An antibody Fv against a bacterial VOC family protein: what each mutation does at the interface

Our target today is a VOC family protein from bacteria, possibly just one domain of it: MIHSSTLKPQAVKFVLMASDMDRAVAFYRDVLGFDESFTTPHWSELRFGDAVLGLHGGGDGSRAQTGLSIQYGDVAQAYAAALVAGATPIQVPEQREGEPIILATLADTEGNVIMFTQYVG
The binder is an antibody Fv, and this is the VH and VL pair we start from: VH: EVQLVESGGGLVKPGGSLRLSCAASGFTVSKYFMHWVRQAPGKGLEWVSSIYRYGGAIYYADSVKGRFTISRDNSGNSLFLQMNSLRVEDTAVYYCARGYYEIIGGKFSYWLDNWGQGTLVTVSS VL: QSVLTQTPSASGTPGQRVTISCSGSRSLINSNPVYWFQQFPGAAPQLLIYRNDKRPSGVPARFSGSKSDTSASLAISGLRSEDEAHYYCAALEVTKMQTVFGGGTKVTVL

Modelled complex:
């Protein structure tokens, strides 16, 4: 089946808010393991493979759902690292019933609600 | 030079309250995760409470939960432990300690790198 | 319940090698880096070993650490009278975000 659209995206970016840009960049780069592309006070980008994370300046620190999910080999370790670095726990790592996935939920240093997962099956 | 100085210890009767302070210098308390650790006379070290960076998560040992409150004051660069409903078994030297972590090659490592000299709390009838 | 178990005492003569063990569950010791404190009588603990086997600046090379799946060890080679102290192992139990200390080992220099 041929897709009827001729539109072709050049990139897809996941956008999060930052109230303290340097803190937000350091959190995703140094704690969560993304590679920094560039940083400005109003917009910064980090990467992991083809995934692009955009940090938008002007955040107010309020908690907001983002839909960002980051998979780690050891979610308990990743969750602990995030918490000691200043993230706020929402749901501790827990395996969902009937699924080969351990899932945790937290707010980052800027209030963005994100999810960590670990495949165990 | 990193320094931690505890104060506020003393003699108190069971059921009483004390507020411990830890004055920090050489670093910004809110940018680190901080701990209270106690040591009863002749005994080992016991973790009491932690407060993580940037107003992050707070944790308590089960033995003190509901009675003790950890907090910090950014303007005074200080850590506090409010101790209520004190019991004889809370008698100990109370230490303030700074946490440190590294992530190298995807491996998370954590330890306590600096300690104050402690303040003695005696709970006795 | 996360527990680190240390032998309560160890002794040696000057120049000897003394080894202190610290044991616990696989989920505590294998999964979390172990660190060690030295505590002299009447003094606060001081960091001696971190990340299982790393020495902070100023700690002599005669102190060394190692770890297996359920056990960590601190070794003191070339024992000196000033090494007489209590030694504690510790780890962060990440599922509860709680620091666990061993019961301590008193090292006596004969």
């Amino acid at each position: 089946m041929i897709h009827s659209s001729t539109l072709k995206p050049q990139a897809v970016k996941f956008v999060l808010m930052a109230s303290d840009m340097d803190r937000a960049v350091a959190f995703y780069r140094d704690v969560l393991g993304f590679d920094e592309s560039f940083t400005t006070p109003h917009w910064s980008e980090l990467r992991f493979g083809d995934a692009v994370l955009g940090l938008h300046g002007g955040g107010d620190g309020s908690r907001a759902q983002t839909g960002l999910s980051i998979q780690y080999g050891d979610v308990a370790q990743a969750y602990a690292a995030a918490l000691v670095a200043g993230a706020t726990p929402i749901q501790v790592p827990e395996q969902r019933e009937g699924e080969p996935i351990i899932l945790a939920t937290l707010a980052d240093t800027e209030g963005n609600v994100i999810m960590f997962t670990q495949y165990v099956g | 030079e990193v320094q931690l100085v505890e104060s506020g210890g003393g003699l108190v009767k069971p059921g009483g309250s004390l507020r411990l302070s830890c004055a920090a210098s050489g670093f910004t308390v809110s940018k680190y995760f901080m701990h209270w650790v106690r040591q009863a006379p002749g005994k080992g070290l016991e973790w009491v409470s932690s407060i993580y960076r940037y107003g992050g998560a707070i944790y308590y040992a089960d033995s003190v939960k509901g009675r003790f409150t950890i907090s910090r004051d950014n303007s005074g660069n200080s850590l506090f432990l409010q101790m209520n409903s004190l019991r004889v078994e809370d008698t100990a030297v109370y230490y303030c300690a700074r946490g440190y972590y590294e992530i190298i090659g995807g491996k998370f490592s954590y330890w306590l790198d600096n300690w104050g000299q402690g303040t003695l709390v005696t709970v006795s009838s | 319940q996360s527990v680190l178990t240390q032998t309560p005492s160890a002794s040696g003569t000057p120049g000897q090698r003394v080894t202190i063990s610290c044991s616990g569950s696989r989920s505590l010791i294998n999964s979390n880096p172990v660190y060690w404190f030295q505590q002299f009588p009447g003094a606060a603990p001081q960091l001696l070993i971190y990340r299982n086997d790393k020495r902070p600046s100023g700690v002599p090379a005669r102190f060394s650490g190692s770890k297996s799946d359920t056990s960590a060890s601190l070794a003191i080679s070339g024992l000196r009278s000033e090494d007489e102290a209590h030694y504690y192992c510790a780890a962060l139990e990440v599922t509860k975000m709680q620091t666990v200390f061993g019961g301590g080992t008193k090292v006596t220099v004969l």

Residue numbers simply count along each chain. Every structure here is a computed model, and every binding effect is a prediction drawn from such models, not a measurement.

The site is mostly helix, and mostly small and greasy. Target Ala76, Gln77, Ala80, Ala81, Leu83, Val84 and Ala85 form its center, with Arg23, Asp30 and Val31 on other helical stretches. Gly86, Ala87 and Thr109 sit in loops, Thr88 and Pro89 in strands. In the starting model, VH Tyr52, Tyr101, Phe108 and Tyr110 crowd around Val84, VH Tyr54 covers Arg23, and VL Val94 and Met97 rest on the alanines. Each variant is built on the incumbent, the best design so far.

We begin in CDR-H1 with VH Ser30→Glu. Against the target, the prediction is an improvement on the incumbent, so the mutation is kept. Neither the serine nor the glutamate has a steady target contact. The new side chain brings a negative charge, but the contacts don't tell us why that should help.

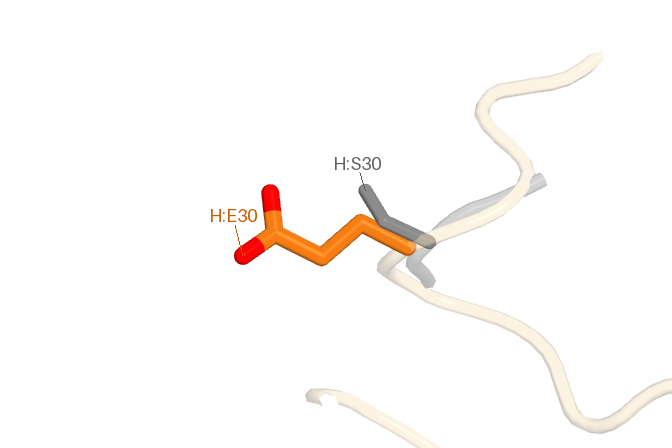
VH Ser30→Glu, with the old side chain gray and the new one orange; no target residue is close enough to be drawn. Only one of the repeated predictions is pictured each time, with dashes for its possible hydrogen bonds; the text follows the consensus of the predictions, so the two can differ.

The next variant combines VH Tyr52→Lys, Arg53→Gln and Gly56→Ser in CDR-H2 with VL Ser31→Tyr in CDR-L1. Placed in the incumbent, the set is predicted to shift binding strongly the wrong way, and it is dropped. In the incumbent, Tyr52 packs against target Leu83 and Val84, Arg53 against Ala85, and the backbones of Gly56 and VL Ser31 hydrogen-bond to Thr88 and Gln77. The variant has no reliable modelled pose, so its new contacts can't be read. Lysine's charge probably suits the greasy Leu83 and Val84 poorly, but four mutations share the blame.

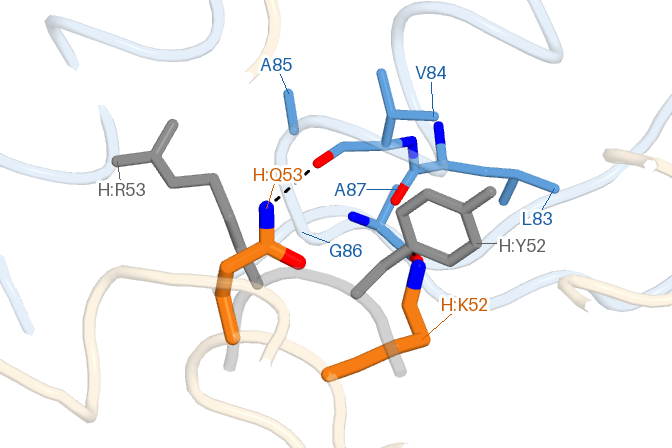
VH Tyr52→Lys and Arg53→Gln beside target Leu83, Val84 and Ala85.

Now a pair: VH Phe33→Ser in CDR-H1 and VL Thr95→Ile in CDR-L3. Checked in silico, this looks like a large binder upgrade, and both mutations stay. Phe33 packs on target Val84, while Ser33 only grazes it. Thr95 makes slight contact with Ala76, whereas Ile95 packs on Ala76 and Pro93. The larger apolar side chain may repay what the serine gives up, though the pair is never separated.

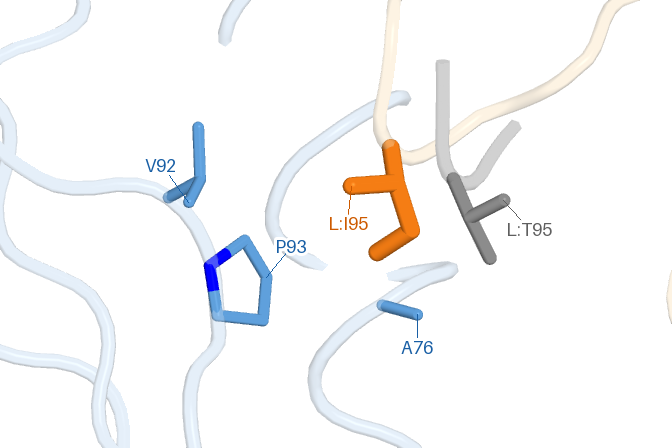
VL Thr95→Ile beside target Ala76 and Pro93.

Next come VH Tyr54→Met, Tyr101→Ile and Phe108→Thr, with VL Ile95→Leu. The predicted outcome is a large loss of affinity, and the incumbent stands. Three aromatic side chains go at once: Tyr54 from Arg23 and Thr109, Tyr101 from Val84 and Ala85, Phe108 from Ala80, Ala81 and Val84. Again the model finds no trustworthy pose. Losing that much aromatic surface is a likely reason, but we can't divide the cost among the four.

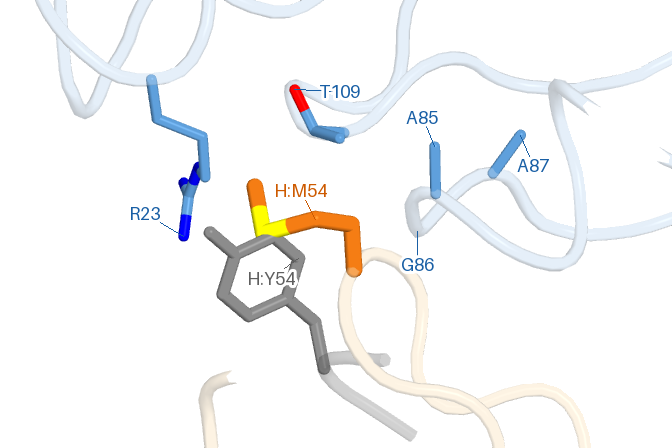
VH Tyr54→Met, laid onto the earlier design's pose, near target Arg23 and Thr109.

This variant carries VH Tyr32→Ser and Ser33→Pro, plus VL Lys54→Glu in CDR-L2 and Leu92→Phe in CDR-L3. The thing to know is that, together, they are predicted to strengthen the interaction with the target; all four are carried forward. Positions 32 and 54 have no steady target contact before or after, and Pro33 touches Val84 as lightly as Ser33 did. Phe92, however, packs on Val84 where Leu92 only brushed it. VH Arg53 also gains a backbone-to-backbone hydrogen bond with Val84. The larger aromatic ring may contribute, but nothing here isolates it.

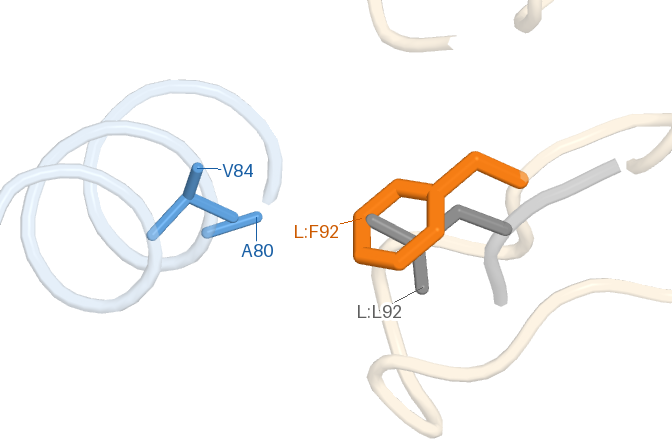
VL Leu92→Phe beside target Ala80 and Val84.

We stay in CDR-L3 for VL Val94→His. Its predicted effect on binding is neutral, and the valine is retained. Both side chains pack on target Ala76, Gln77 and Ala80. Around them, VH Gly106 and Phe108 gain backbone hydrogen bonds to Gln77 while VL Ser31 loses its own. Keeping the same packing partners is probably why little changes.

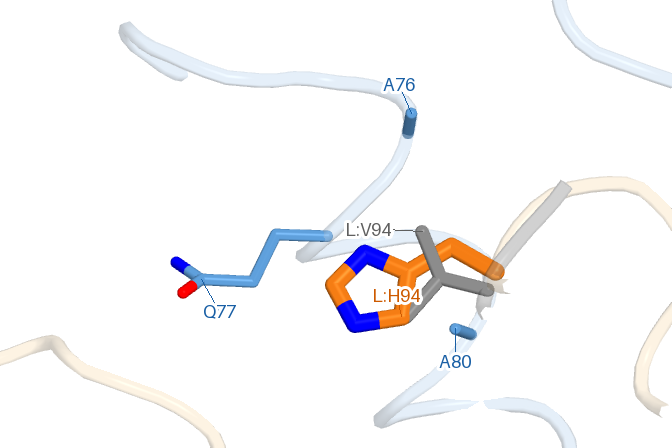
VL Val94→His beside target Ala76, Gln77 and Ala80.

Four VH mutations follow: Pro33→Val, Arg53→Met, Gly56→Ser and Ile103→Leu, the last in CDR-H3. Against the target, this is a predicted regression from the incumbent, and none is kept. Some contacts actually grow: Val33 packs on Val84, Leu103 adds Ala81 to Val31, and the Ser56 side chain hydrogen-bonds to the backbone of Ala87. But Met53 lacks Arg53's backbone hydrogen bond with Val84, and VL Phe92 no longer packs there. Those losses may outweigh the gains.

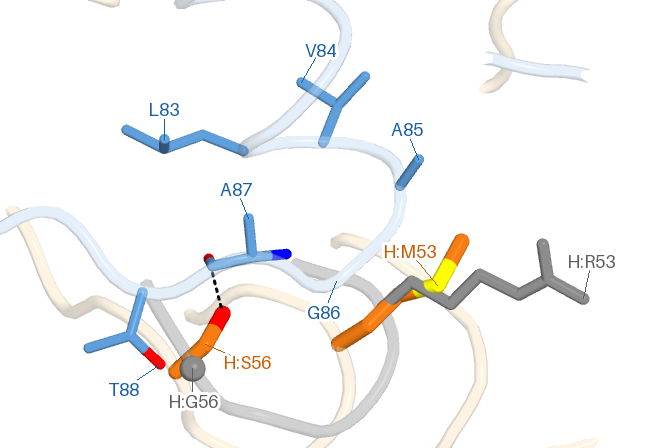
VH Arg53→Met and Gly56→Ser beside target Val84, Ala85, Gly86 and Ala87.

Back in CDR-H2, we try VH Arg53→Gly with Tyr54→Phe. Placed in the incumbent, the pair is predicted to shift binding unfavorably, so both original residues stay. Phe54 still packs on target Arg23, Gly86 and Thr109, just as Tyr54 does. Gly53 merely touches Val84 and Gly86, without Arg53's packing on Ala85 or its backbone bond. With no side chain to offer, glycine is the likelier problem, though the pair leaves that open.

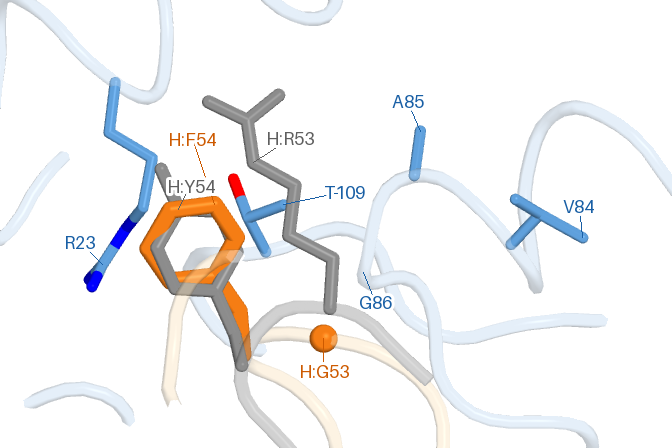
VH Arg53→Gly and Tyr54→Phe beside target Arg23, Val84, Ala85, Gly86 and Thr109.

The same two positions return in VH Arg53→Asp and Tyr54→Glu, joined by VH Lys107→Leu and VL Met97→Val. Checked in silico, the set looks like a severe binder downgrade and is set aside. Glu54 does form a salt bridge with target Arg23, but it gives up Tyr54's packing on Gly86 and Thr109. Asp53 loses the backbone bond to Val84, Leu107 only touches Gln77, and the smaller Val97 no longer packs on Ala80 and Leu83. One matched charge evidently doesn't rescue the whole set.

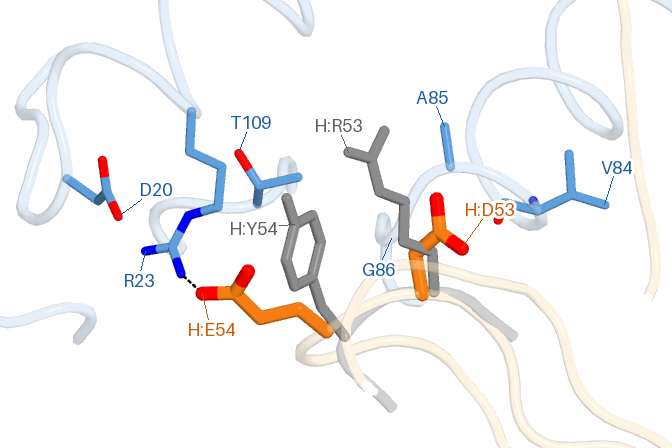
VH Arg53→Asp and Tyr54→Glu beside target Arg23, Val84, Ala85 and Thr109.

In CDR-L3, VL Phe92→Leu comes with VL Ile95→Thr, restoring the starting residues at both positions. The predicted outcome is no real change in affinity, and the incumbent keeps Phe92 and Ile95. Leu92 only skims Val84, and Thr95 lightly touches Ala76, where Ile95 currently has no steady contact. VL Asn32 gains a hydrogen bond to Gln77, which may offset the lost packing. So neither residue looks essential in this context.

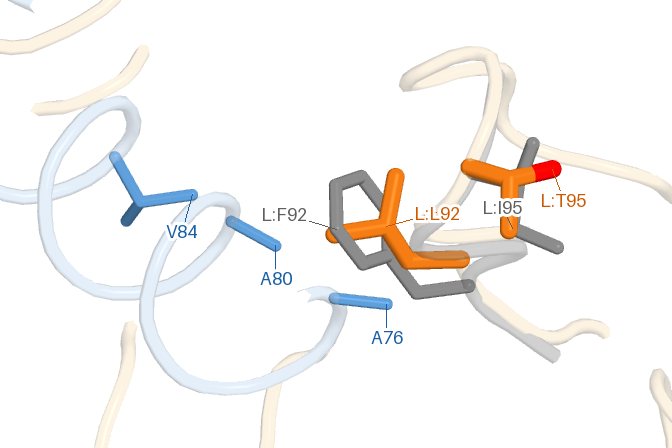
VL Phe92→Leu and Ile95→Thr beside target Ala76, Ala80 and Val84.

Then a single mutation in CDR-H3, VH Phe108→Leu. The thing to know is that it is predicted to leave the interaction about where it was; phenylalanine remains. Leu108 keeps the packing on target Ala80, Ala81 and Val84, and its backbone adds a hydrogen bond to Gln77. A fairly large apolar side chain seems to be enough here.

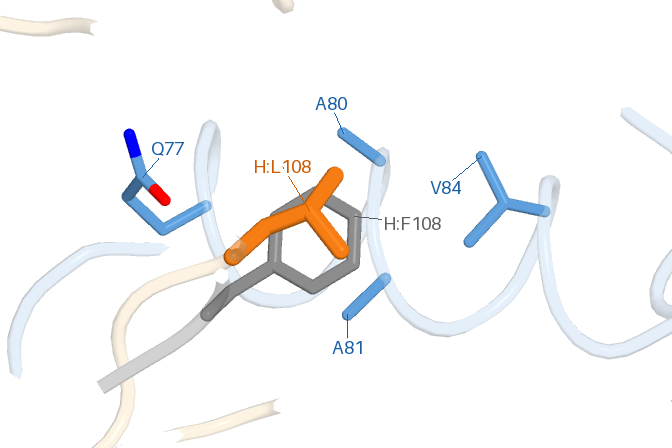
VH Phe108→Leu beside target Gln77, Ala80, Ala81 and Val84.

Nearby we have VH Ile103→Val. The predicted effect on binding is neutral, and isoleucine stays. Ile103 packs on target Val31, while the slightly smaller Val103 makes only light contact with Asp30, Val31 and Ala81. Both are apolar, which probably keeps the difference small.

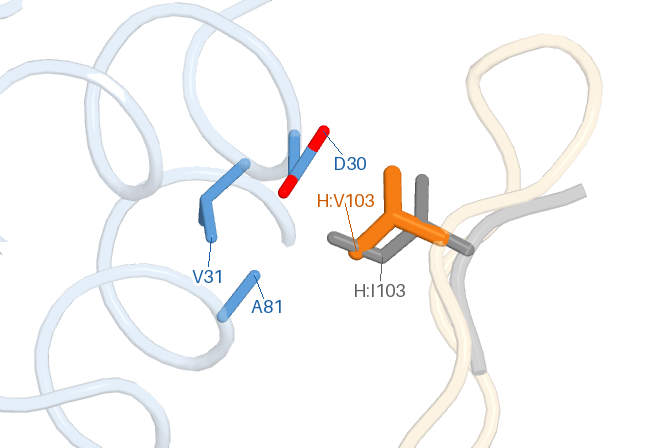
VH Ile103→Val beside target Asp30, Val31 and Ala81.

Another group: VH Tyr52→Val, Tyr54→Leu and Ile103→Lys, with VL Ser31→Ala. Against the target, it is a predicted regression from the incumbent, and a large one, so nothing carries over. The incumbent's Tyr52 packs on Val84, Tyr54 on Arg23, Gly86 and Thr109, and Ile103 on Val31. The variant yields no dependable pose. Loss of two aromatics and a lysine facing Val31 are plausible causes, but they can't be separated.

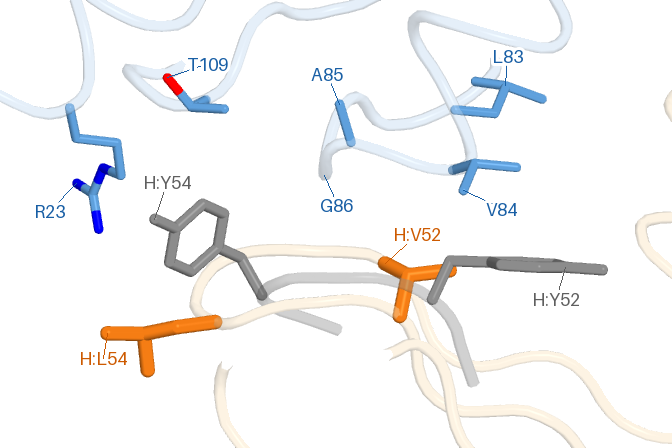
VH Tyr52→Val and Tyr54→Leu beside target Arg23, Val84, Gly86 and Thr109.

We revisit CDR-L3 with VL Val94→Phe. Placed in the incumbent, it is predicted to leave binding where it was, and valine is kept. Phe94 packs on the same Ala76, Gln77 and Ala80. Several backbone hydrogen bonds appear on VH, while VL Ser31 loses its bond to Gln77 and VH Tyr101 its packing on Ala85. Extra size seems to bring no net benefit.

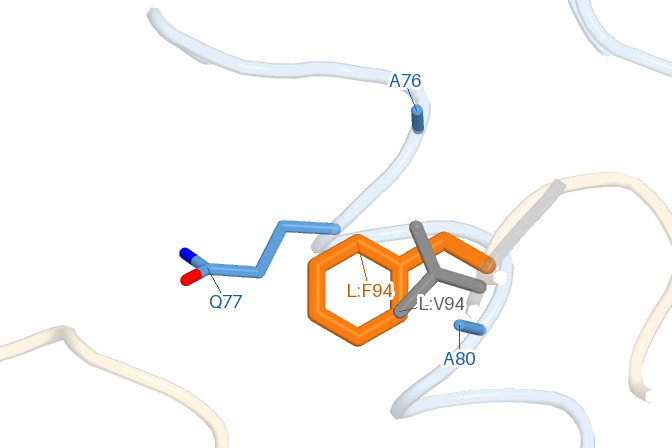
VL Val94→Phe beside target Ala76, Gln77 and Ala80.

VH Phe108→Tyr is another single mutation. Checked in silico, it looks like a binder downgrade, and phenylalanine holds its place. Tyr108 still packs on target Ala81 and Val84 but loses Ala80. The added polar hydroxyl is probably unwelcome against this alanine-rich surface.

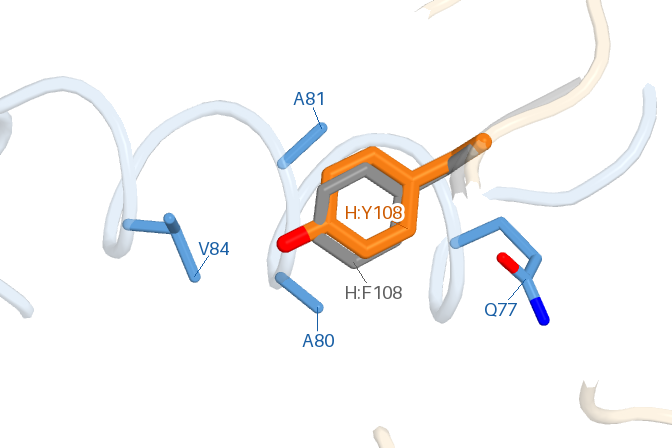
VH Phe108→Tyr beside target Ala80, Ala81 and Val84.

Further along CDR-H3 is VH Tyr110→Leu. The predicted outcome is no meaningful change in affinity, and tyrosine stays. Both side chains pack on target Val84, so apolar contact, rather than an aromatic ring, may be what matters here. VL Val94 loses its packing on Gln77, at no clear predicted cost.

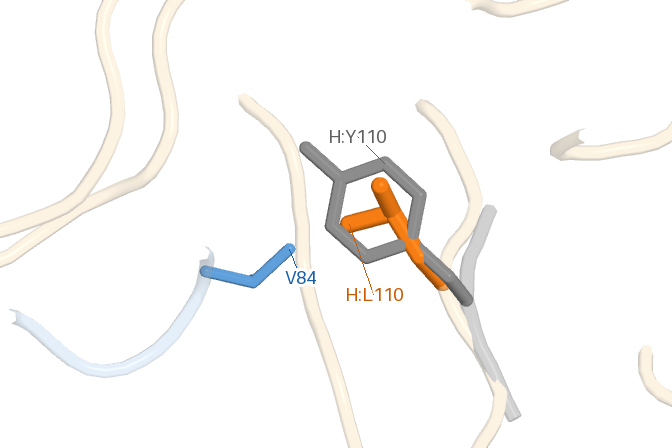
VH Tyr110→Leu beside target Val84.

That completes the series. The best design is the one carrying VH Ser30→Glu, Tyr32→Ser and Phe33→Pro, with VL Lys54→Glu, Leu92→Phe and Thr95→Ile. It is predicted to bind far better than the starting Fv, and its modelled interface is confident. Here is its sequence: VH: EVQLVESGGGLVKPGGSLRLSCAASGFTVEKSPMHWVRQAPGKGLEWVSSIYRYGGAIYYADSVKGRFTISRDNSGNSLFLQMNSLRVEDTAVYYCARGYYEIIGGKFSYWLDNWGQGTLVTVSS VL: QSVLTQTPSASGTPGQRVTISCSGSRSLINSNPVYWFQQFPGAAPQLLIYRNDERPSGVPARFSGSKSDTSASLAISGLRSEDEAHYYCAAFEVIKMQTVFGGGTKVTVL

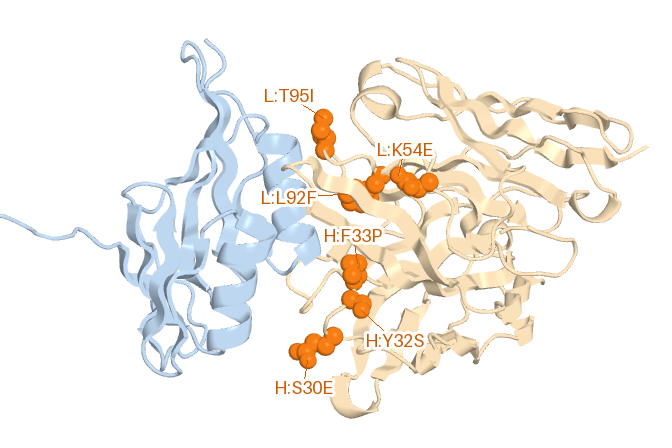
The whole final complex, target pale blue and binder pale orange, with side chains that differ from the start as orange spheres.

So what does this target want from a binder? The predictions favor apolar side chains over the Ala80, Ala81 and Val84 patch. At VH 108, phenylalanine or leucine serves, and tyrosine costs affinity. VH 110 accepts tyrosine or leucine. VH 103, facing Val31, accepts isoleucine or valine; lysine appears only in a group that fails badly.

In CDR-H2, the predictions favor keeping Tyr52 over Leu83 and Val84, Arg53 beside Val84 and Ala85, and an aromatic at 54 near Arg23. Every variant that changes 52 or 53 is predicted to be worse, but always alongside other mutations, so the individual costs remain uncertain. A salt bridge to Arg23 is no guarantee of success.

VL 94 is forgiving: valine, histidine and phenylalanine come out alike. Phe92 and Ile95 arrive with improvements, yet reverting both together costs little. And VH Ser30→Glu reminds us that a mutation can be predicted to help without any visible contact. What to avoid, then, is polar or charged groups against the greasy patch, and stripping out several aromatics at once.